The target was 1-aminocyclopropane-1-carboxylate oxidase11 from Sesamum: MPRHNECFKIKTFYSVQHSSCSTASSSDGRRNRCLSRDSTVEYSNHAKILGKTLLELLSEALGLSPDHLNSMECSKGHQFSCHYYPACPEPQLTLGATKHSDPGFLAILLQNQIGGLQVLYQDQWVNIEPIPGGLVVNIGDLLQLVSNGRFISSKHRVIANSIGPRISVACFFSGPIREVKTYGPIKELISEENPAKYRDLLLTEYLGRFLKTGLDDENWGIDYYKL

The starting nanobody (VHH), numbered sequentially rather than by an antibody scheme, was: QVQLVESGGGLVQAGGSLRLSCAASGSTFSDETMGWYRQAPGKERELVAAIGGNGVIKYYADSVKGRFTISRDNAKNTVYLQMNSLKPEDTAVYYCAAREGPGSIKYWGQGTQVTVSS

A model of the two together, with the target as the first chain:
Amino acid sequence: MPRHNECFKIKTFYSVQHSSCSTASSSDGRRNRCLSRDSTVEYSNHAKILGKTLLELLSEALGLSPDHLNSMECSKGHQFSCHYYPACPEPQLTLGATKHSDPGFLAILLQNQIGGLQVLYQDQWVNIEPIPGGLVVNIGDLLQLVSNGRFISSKHRVIANSIGPRISVACFFSGPIREVKTYGPIKELISEENPAKYRDLLLTEYLGRFLKTGLDDENWGIDYYKL
Amino acid sequence: QVQLVESGGGLVQAGGSLRLSCAASGSTFSDETMGWYRQAPGKERELVAAIGGNGVIKYYADSVKGRFTISRDNAKNTVYLQMNSLKPEDTAVYYCAAREGPGSIKYWGQGTQVTVSS
């Protein structure tokens, strides 16, 4: 496997709020080739196909034709990101990634067996245990909006650990960010009994407002658009 | 070690223009949100503008919309703030900031003074 073990440059999106932990950011990614480039490209292509398939299933779960969400271009804007979370000497003092929701439609996450992903459920942090060969699929804020709240975009975080590096590969689907595109609750889901819970948003305006997330409480992602 | 270095501040008359630059070193931020904050004397630091890693998604505070333009050059690992039609109310220390990974801002620059005289 030597030729297939060439490392791809790894970028670290590790947020550490306490000085007891360090990132393996710039020097490690450029100087060490830890991931196969061919395997990374192949994975990204498969994740894109999986994202389209998941959107078909989610369309059917809403009682819509299978192509509905894909026809709204929810599978566009694919972004591939690699994250490296080094072992933390004092893991109780910090987080690997702070609490957030995903701004787009869908995220597909591959992680190693270290764990540390937690979701906020009923005011409690619940561990998402790694399943060998399994992927994590996160519902994003835009799916919550277009589904008129039938799907929920959960807050999640990554805790630090002392054992070893957590490595994850995420594929995000954010929509056609280079176009003028408006999203809102799907009209087929709206009725007198289930009125619209969100106003329409302009994609680039919404994503721009999400850039404030983590800076103050007034910009809680999709909540700005609640009716 | 990561450093963010601001430049381009100074004294300017109202209605004038300045361009701030923030050069990042010690890491590559091409996938990260970067932004400009400002703090006037006696006031809290406020977000002025932010730009996503792709350079397409941008945010502006209402007080600067239409007057300020944020941009980035990922090849130079640098973010810019073009400030036009400056007002005395824009007088502040301007700070560059960067995320590293999901979550809050991890790095801050030392700041550059912008002073707008009437």

Every structure and outcome here came from computational prediction, not from measurement.

The first variant combined S27D in CDR1 with G52F in CDR2, and predicted affinity decreased sharply. Binder Ser27 had only grazed target Ser25, as binder Gly52 had target Leu211. With both mutations, the nanobody could not be placed reliably. A phenyl ring may not have fitted where glycine sat, although the new negative charge could also have mattered. The starting design remained the parent sequence.

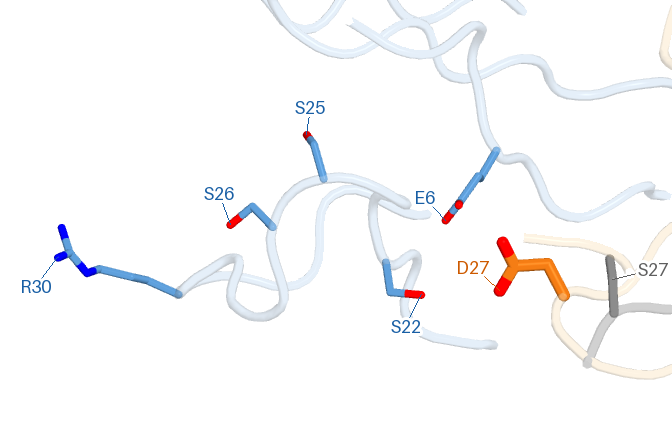
S27D near target Ser22, Ser25 and Arg30, with the old side chain in gray, the new one in orange and target residues in blue. These views use one predicted model apiece and draw its polar contacts as dashes; the text counts only contacts that most of the models share.

V56I in CDR2 and G103D in CDR3 came out ahead in the prediction. Binder Val56 had rested against target Arg178, and the longer Ile56 also reached target Ile177, a suitable hydrophobic partner. Binder Asp103 made no lasting contact where glycine had brushed target Thr98. The pose shifted, costing binder Thr33 and Tyr37 their packing and Tyr59 a hydrogen bond. The added nonpolar contact may have outweighed those losses, though neither mutation was tested alone. Both entered the parent sequence.

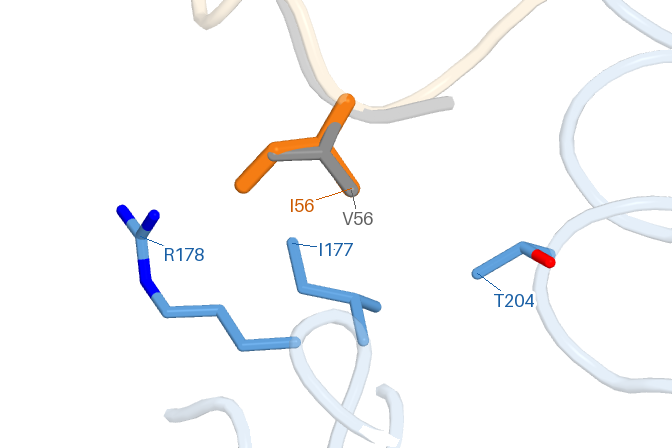
V56I beside target Ile177, Arg178 and Thr204.

For D31N in CDR1 with P102I in CDR3, the predicted effect was negative. In the parent sequence, Asp31 had no stable partner and Pro102 only skimmed target Thr213. In a shifted pose, binder Asn31 lay against target Thr12 and Tyr14, binder Ile102 met target His100 and Phe210, and binder Asp103 hydrogen-bonded to the backbone of target Thr98. These added contacts did not explain the decline.

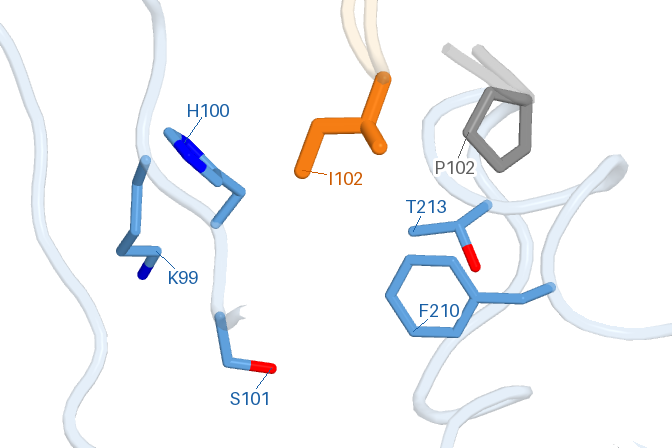
P102I near target His100, Phe210 and Thr213, with the old binder superimposed on the new pose.

A variant carrying K58L in CDR2 and P102Q came out far behind in the prediction. Binder Lys58 had made glancing contact with target Thr204, Gly208 and Leu211, and binder Pro102 with target Thr213. No dependable pose emerged afterward. Proline restricts backbone motion, so its removal may have loosened CDR3, but that could not be separated from the loss of the lysine.

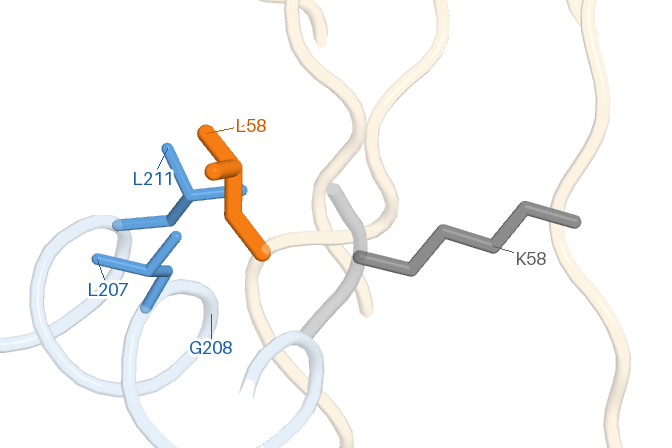
K58L near target Leu207, Gly208 and Leu211, with the variant superimposed on the earlier pose.

Pairing G52P with the reversion I56V decreased predicted affinity greatly. Binder Pro52 grazed target Leu211 as glycine had, and binder Val56 retained contact with target Ile177 and Arg178. The loss appeared nearby, where binder Ile57 no longer packed against target Leu211. Glycine permits backbone angles that proline forbids, so a distorted CDR2 was a plausible cause, possibly compounded by the shorter valine.

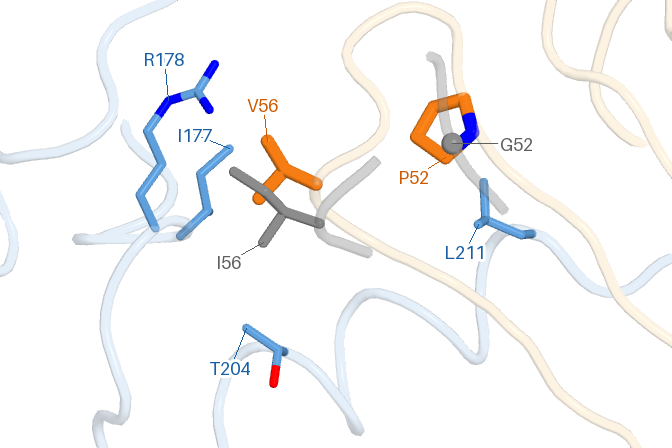
I56V and G52P with target Ile177, Arg178, Thr204 and Leu211.

R99G and P102I, both in CDR3, had a negative predicted effect. Binder Arg99 had donated a hydrogen bond to the backbone of target Leu211, whereas Gly99, lacking a side chain, held no contact. Binder Ile102 skimmed target Thr213 much as proline had. The pose moved and brought framework Leu47 against target Leu215, but this apparently did not make up for removing the arginine and proline.

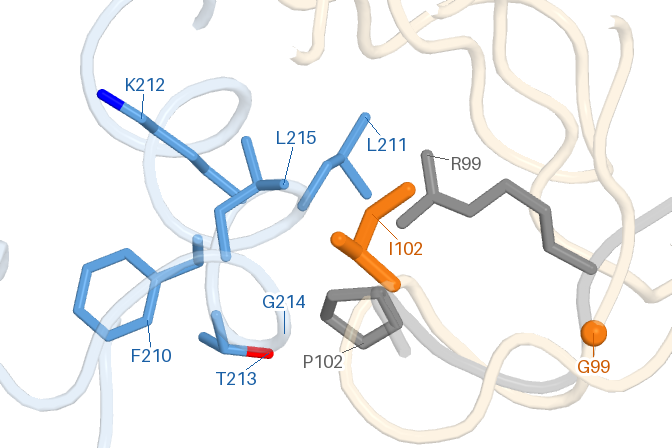
P102I and R99G beside the target stretch from Phe210 to Leu215.

With K58R and P102R, predicted affinity decreased steeply. The light contacts of binder Lys58 and Pro102 with the target gave way to a complex too uncertain to interpret. Arginine preserved the charge at position 58, so charge loss there could not be the reason. The bulkier side chains or a less constrained CDR3 might have been responsible.

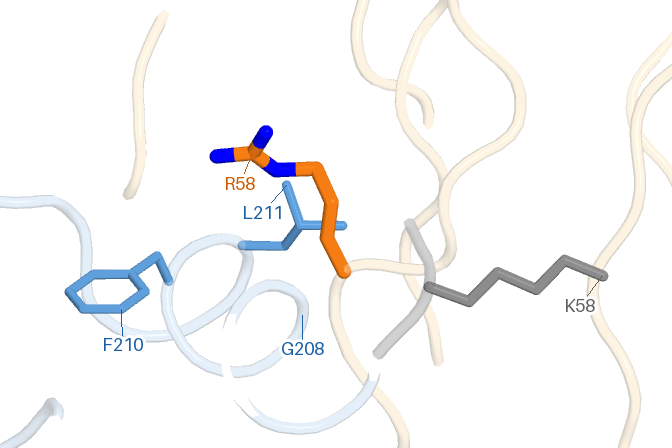
K58R near target Gly208, Phe210 and Leu211, with the variant superimposed on the earlier pose.

The CDR3 mutations E100L and G101S increased predicted affinity. Neither position touched the target consistently before or after, so direct contacts did not explain the gain. The nanobody adopted a different pose, perhaps because removing a charge and a flexible glycine altered the loop's preferred shape. In that pose, binder Arg99 and Lys106 both formed salt bridges with target Asp217 and hydrogen bonds to the nearby target backbone. Both mutations were carried into the parent sequence.

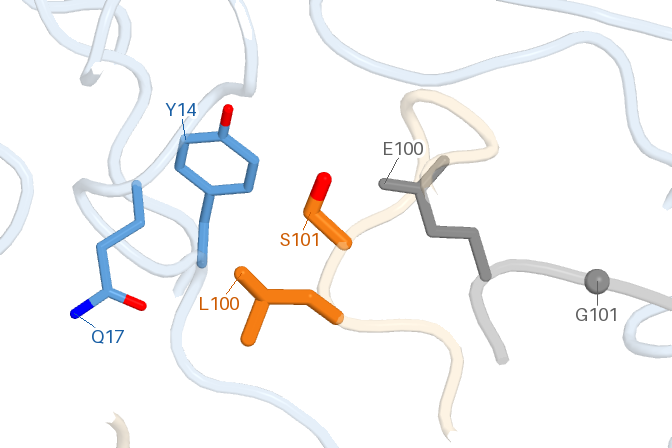
G101S and E100L with target Tyr14 and Gln17, the old binder superimposed on the new pose.

In CDR2, A50P with Y59H had a strongly negative predicted effect. Binder Ala50 had lightly touched target Leu211 and Leu215, and Pro50 pressed more closely on Leu211. Binder His59 kept the tyrosine's contacts with target Gly208 and Lys212 and added Arg209. However, the pose shifted: target Leu215 lost its packing with binder Leu47 and its backbone hydrogen bond from binder Arg99, while target Asp217 lost its salt bridge with binder Lys106. These remote losses probably outweighed the local gains.

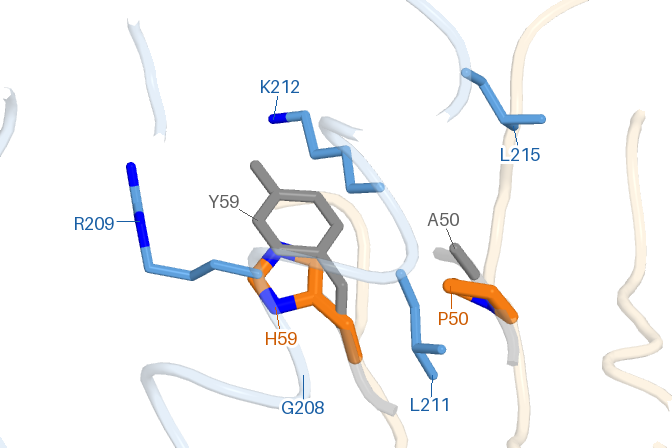
Y59H and A50P with target Gly208, Arg209, Leu211, Lys212 and Leu215.

The variant with S104Y and K106D in CDR3 came out behind in the prediction. Binder Lys106 had bonded to the backbone of target Leu215 and paired with target Asp217. Aspartate did neither, and its like charge would be expected to repel Asp217. Binder position 104 merely traded a faint contact with target Thr98 for one with Thr213. As the pose shifted, the binder gained contacts at target Phe210 and Leu211 but lost others at Lys11 and Leu215.

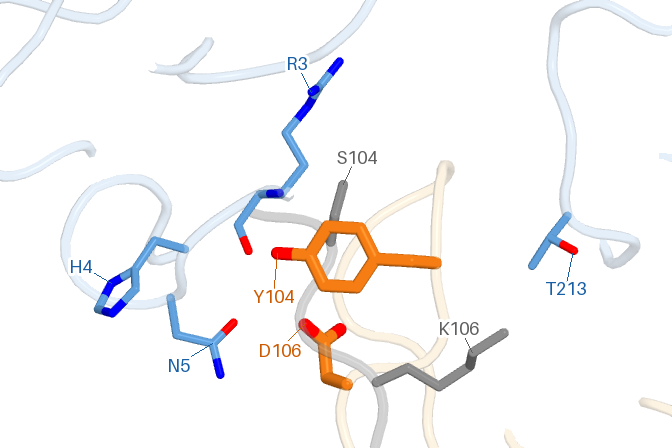
K106D and S104Y with target Arg3, His4, Asn5 and Thr213, the old binder superimposed on the new pose.

R99K together with S104G left predicted affinity essentially unchanged. Binder Lys99 preserved arginine's salt bridge to target Asp217 and its hydrogen bond to the backbone of target Gly214, while packing replaced the hydrogen bond to target Leu215. Binder Gly104 gave up only a marginal contact with target Thr98. Another long, positive side chain thus seemed adequate at position 99, but the parent sequence was retained.

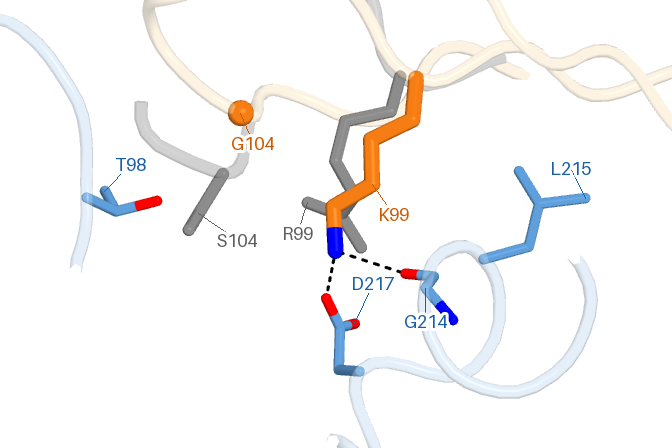
R99K and S104G with target Thr98, Gly214, Leu215 and Asp217.

When R99K was paired with D31N, the variant came out about level in the prediction. Binder Lys99 again engaged target Gly214, Leu215 and Asp217, despite a shift in pose. Binder Asp31 had leaned on target Lys11, whereas Asn31 only brushed target Thr12 and Phe13, suggesting that the Lys11 contact was dispensable. Neither mutation was adopted.

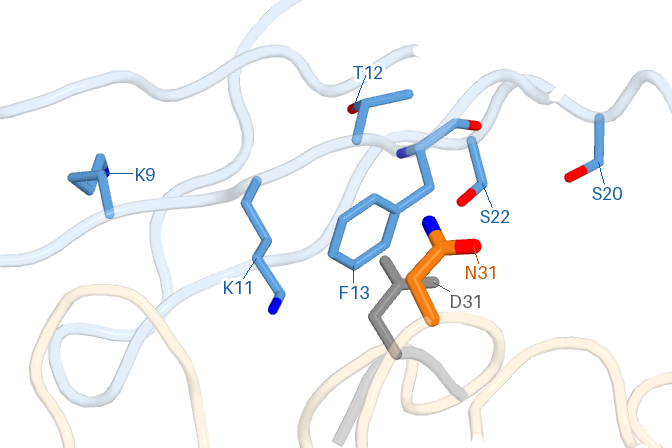
D31N near target Lys11, Thr12 and Phe13.

Predicted affinity decreased with D31N and T33N in CDR1. Binder Thr33 had touched both target Leu211 and Leu215, but the more polar Asn33 kept only Leu211, and binder Asn31 had no regular partner. In the shifted pose, framework Tyr37 lost its hydrogen bonds to target Leu215 and Asp216, and framework Leu47 left Leu215. New contacts, including a salt bridge from binder Lys65 to target Glu205, did not compensate. Since D31N had been tolerated alongside R99K, losing threonine's methyl group was the likelier cause.

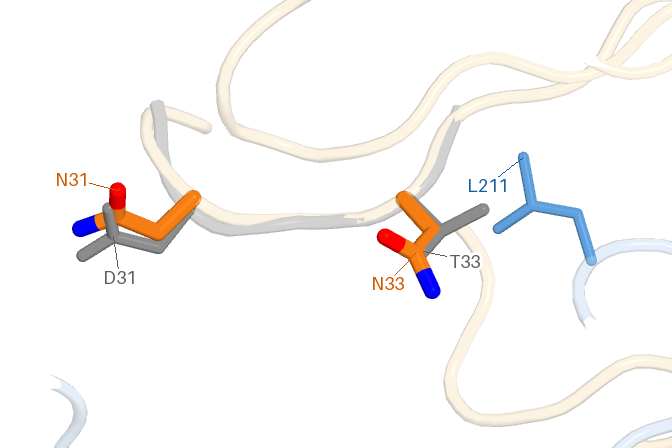
D31N and T33N with target Leu211, the old binder superimposed on the new pose.

D31E combined with R99L fell far behind in the prediction. Binder Glu31 lost the aspartate's contact with target Lys11. Binder Leu99 settled against target Thr213, but a hydrocarbon side chain could supply neither arginine's hydrogen bonds nor its salt bridge. The pose moved, bringing binder Ala50 onto target Leu211 while binder Thr33 left target Leu215 and binder Tyr37 lost its hydrogen bonds. Disruption of this polar network probably contributed to the drop.

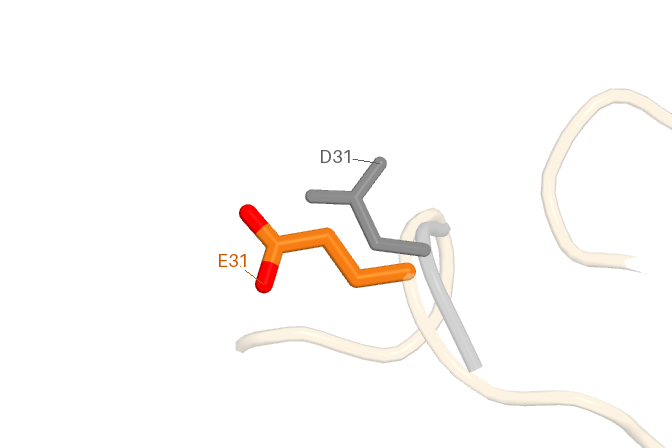
D31E with the old binder superimposed on the new pose and no target residue near enough to draw.

The predicted effect of S30T in CDR1 with R99Y was negative. Binder position 30 made no persistent contact as either residue. Binder Tyr99 hydrogen-bonded to the backbone of target Leu211 and lay against Thr213, in place of arginine's bonds to target Gly214, Leu215 and Asp217. Binder Lys106 also lost its salt bridge to Asp217. Alongside the lysine and leucine variants, this suggested that position 99 needed positive charge as well as a hydrogen bond donor.

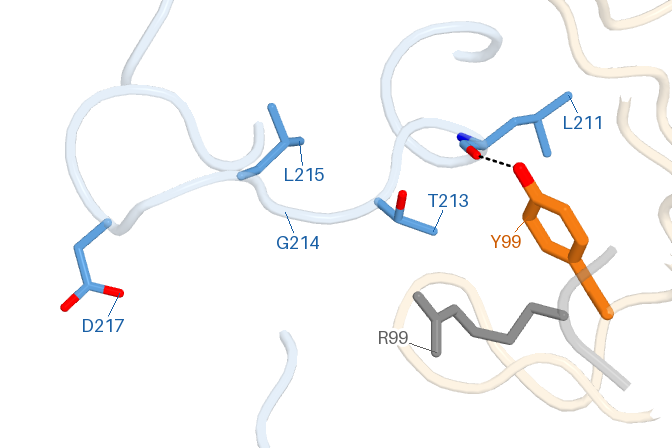
R99Y with target Leu211, Thr213, Gly214, Leu215 and Asp217.

A50P with L100I produced a large decrease in predicted affinity. Binder Ala50 had sat just within reach of target Leu211 and Leu215, binder Leu100 had no firm contact, and the variant yielded no trustworthy pose. Both variants containing Pro50 fared badly, consistent with proline disturbing the strand leading into CDR2, although it was never tested alone.

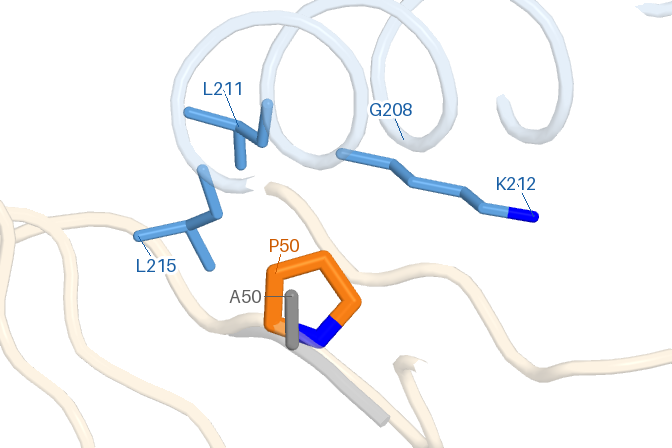
A50P near target Gly208, Leu211, Lys212 and Leu215.

For A50Y and Y59K, the predicted effect was strongly negative. Binder Ala50 had bordered target Leu211 and Leu215, and the ring of binder Tyr59 had covered target Gly208 and Lys212. The variant could not be positioned with confidence, so any explanation was tentative. Tyrosine may have crowded the space beside the leucines, while lysine would have put a positive charge near target Lys212.

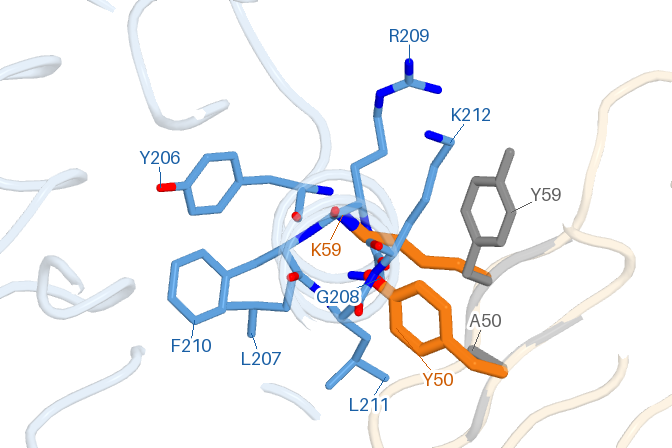
Y59K and A50Y near target Gly208, Leu211 and Lys212, with the variant superimposed on the earlier pose.

The best design overall carried V56I, E100L, G101S and G103D. It came out far ahead of the starting nanobody in the prediction, with a confidently modelled interface. Its sequence was: QVQLVESGGGLVQAGGSLRLSCAASGSTFSDETMGWYRQAPGKERELVAAIGGNGIIKYYADSVKGRFTISRDNAKNTVYLQMNSLKPEDTAVYYCAARLSPDSIKYWGQGTQVTVSS

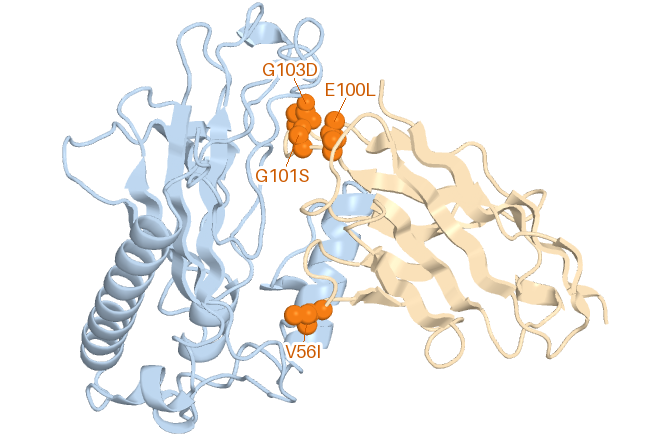
The whole final complex, with the target in pale blue, the binder in pale orange and side chains that differ from the start as orange spheres.

For this target, the predictions favored a binder that covered the helical patch of Leu207, Leu211 and Leu215, and the adjoining Ile177, with largely nonpolar surfaces. Binder Ile56 and Ile57 supplied branched hydrophobic side chains at the Ile177 end, binder Thr33 and Leu47 met target Leu215, and the aromatic binder Tyr59 lay over target Gly208 and Lys212.

Beside that patch, the predictions favored hydrogen bond donors and positive charge facing target Gly214 through Asp217. On the binder, this meant Tyr37, Lys106, and either arginine or lysine at position 99. Binder Leu100 and Ser101 were favored as a pair, possibly through loop shape, while the contact made by Asp31 appeared less important.

Because every mutation came with a partner, the warnings were inferences. The predictions disfavored binder variants with proline or a bulky ring at positions 50 and 52, a neutral residue at 99, an acidic one at 106, asparagine at 33, or replacements for Lys58, Tyr59 and Pro102. They also disfavored gaining contact with target Leu211 at the expense of the interactions around Leu215 and Asp217.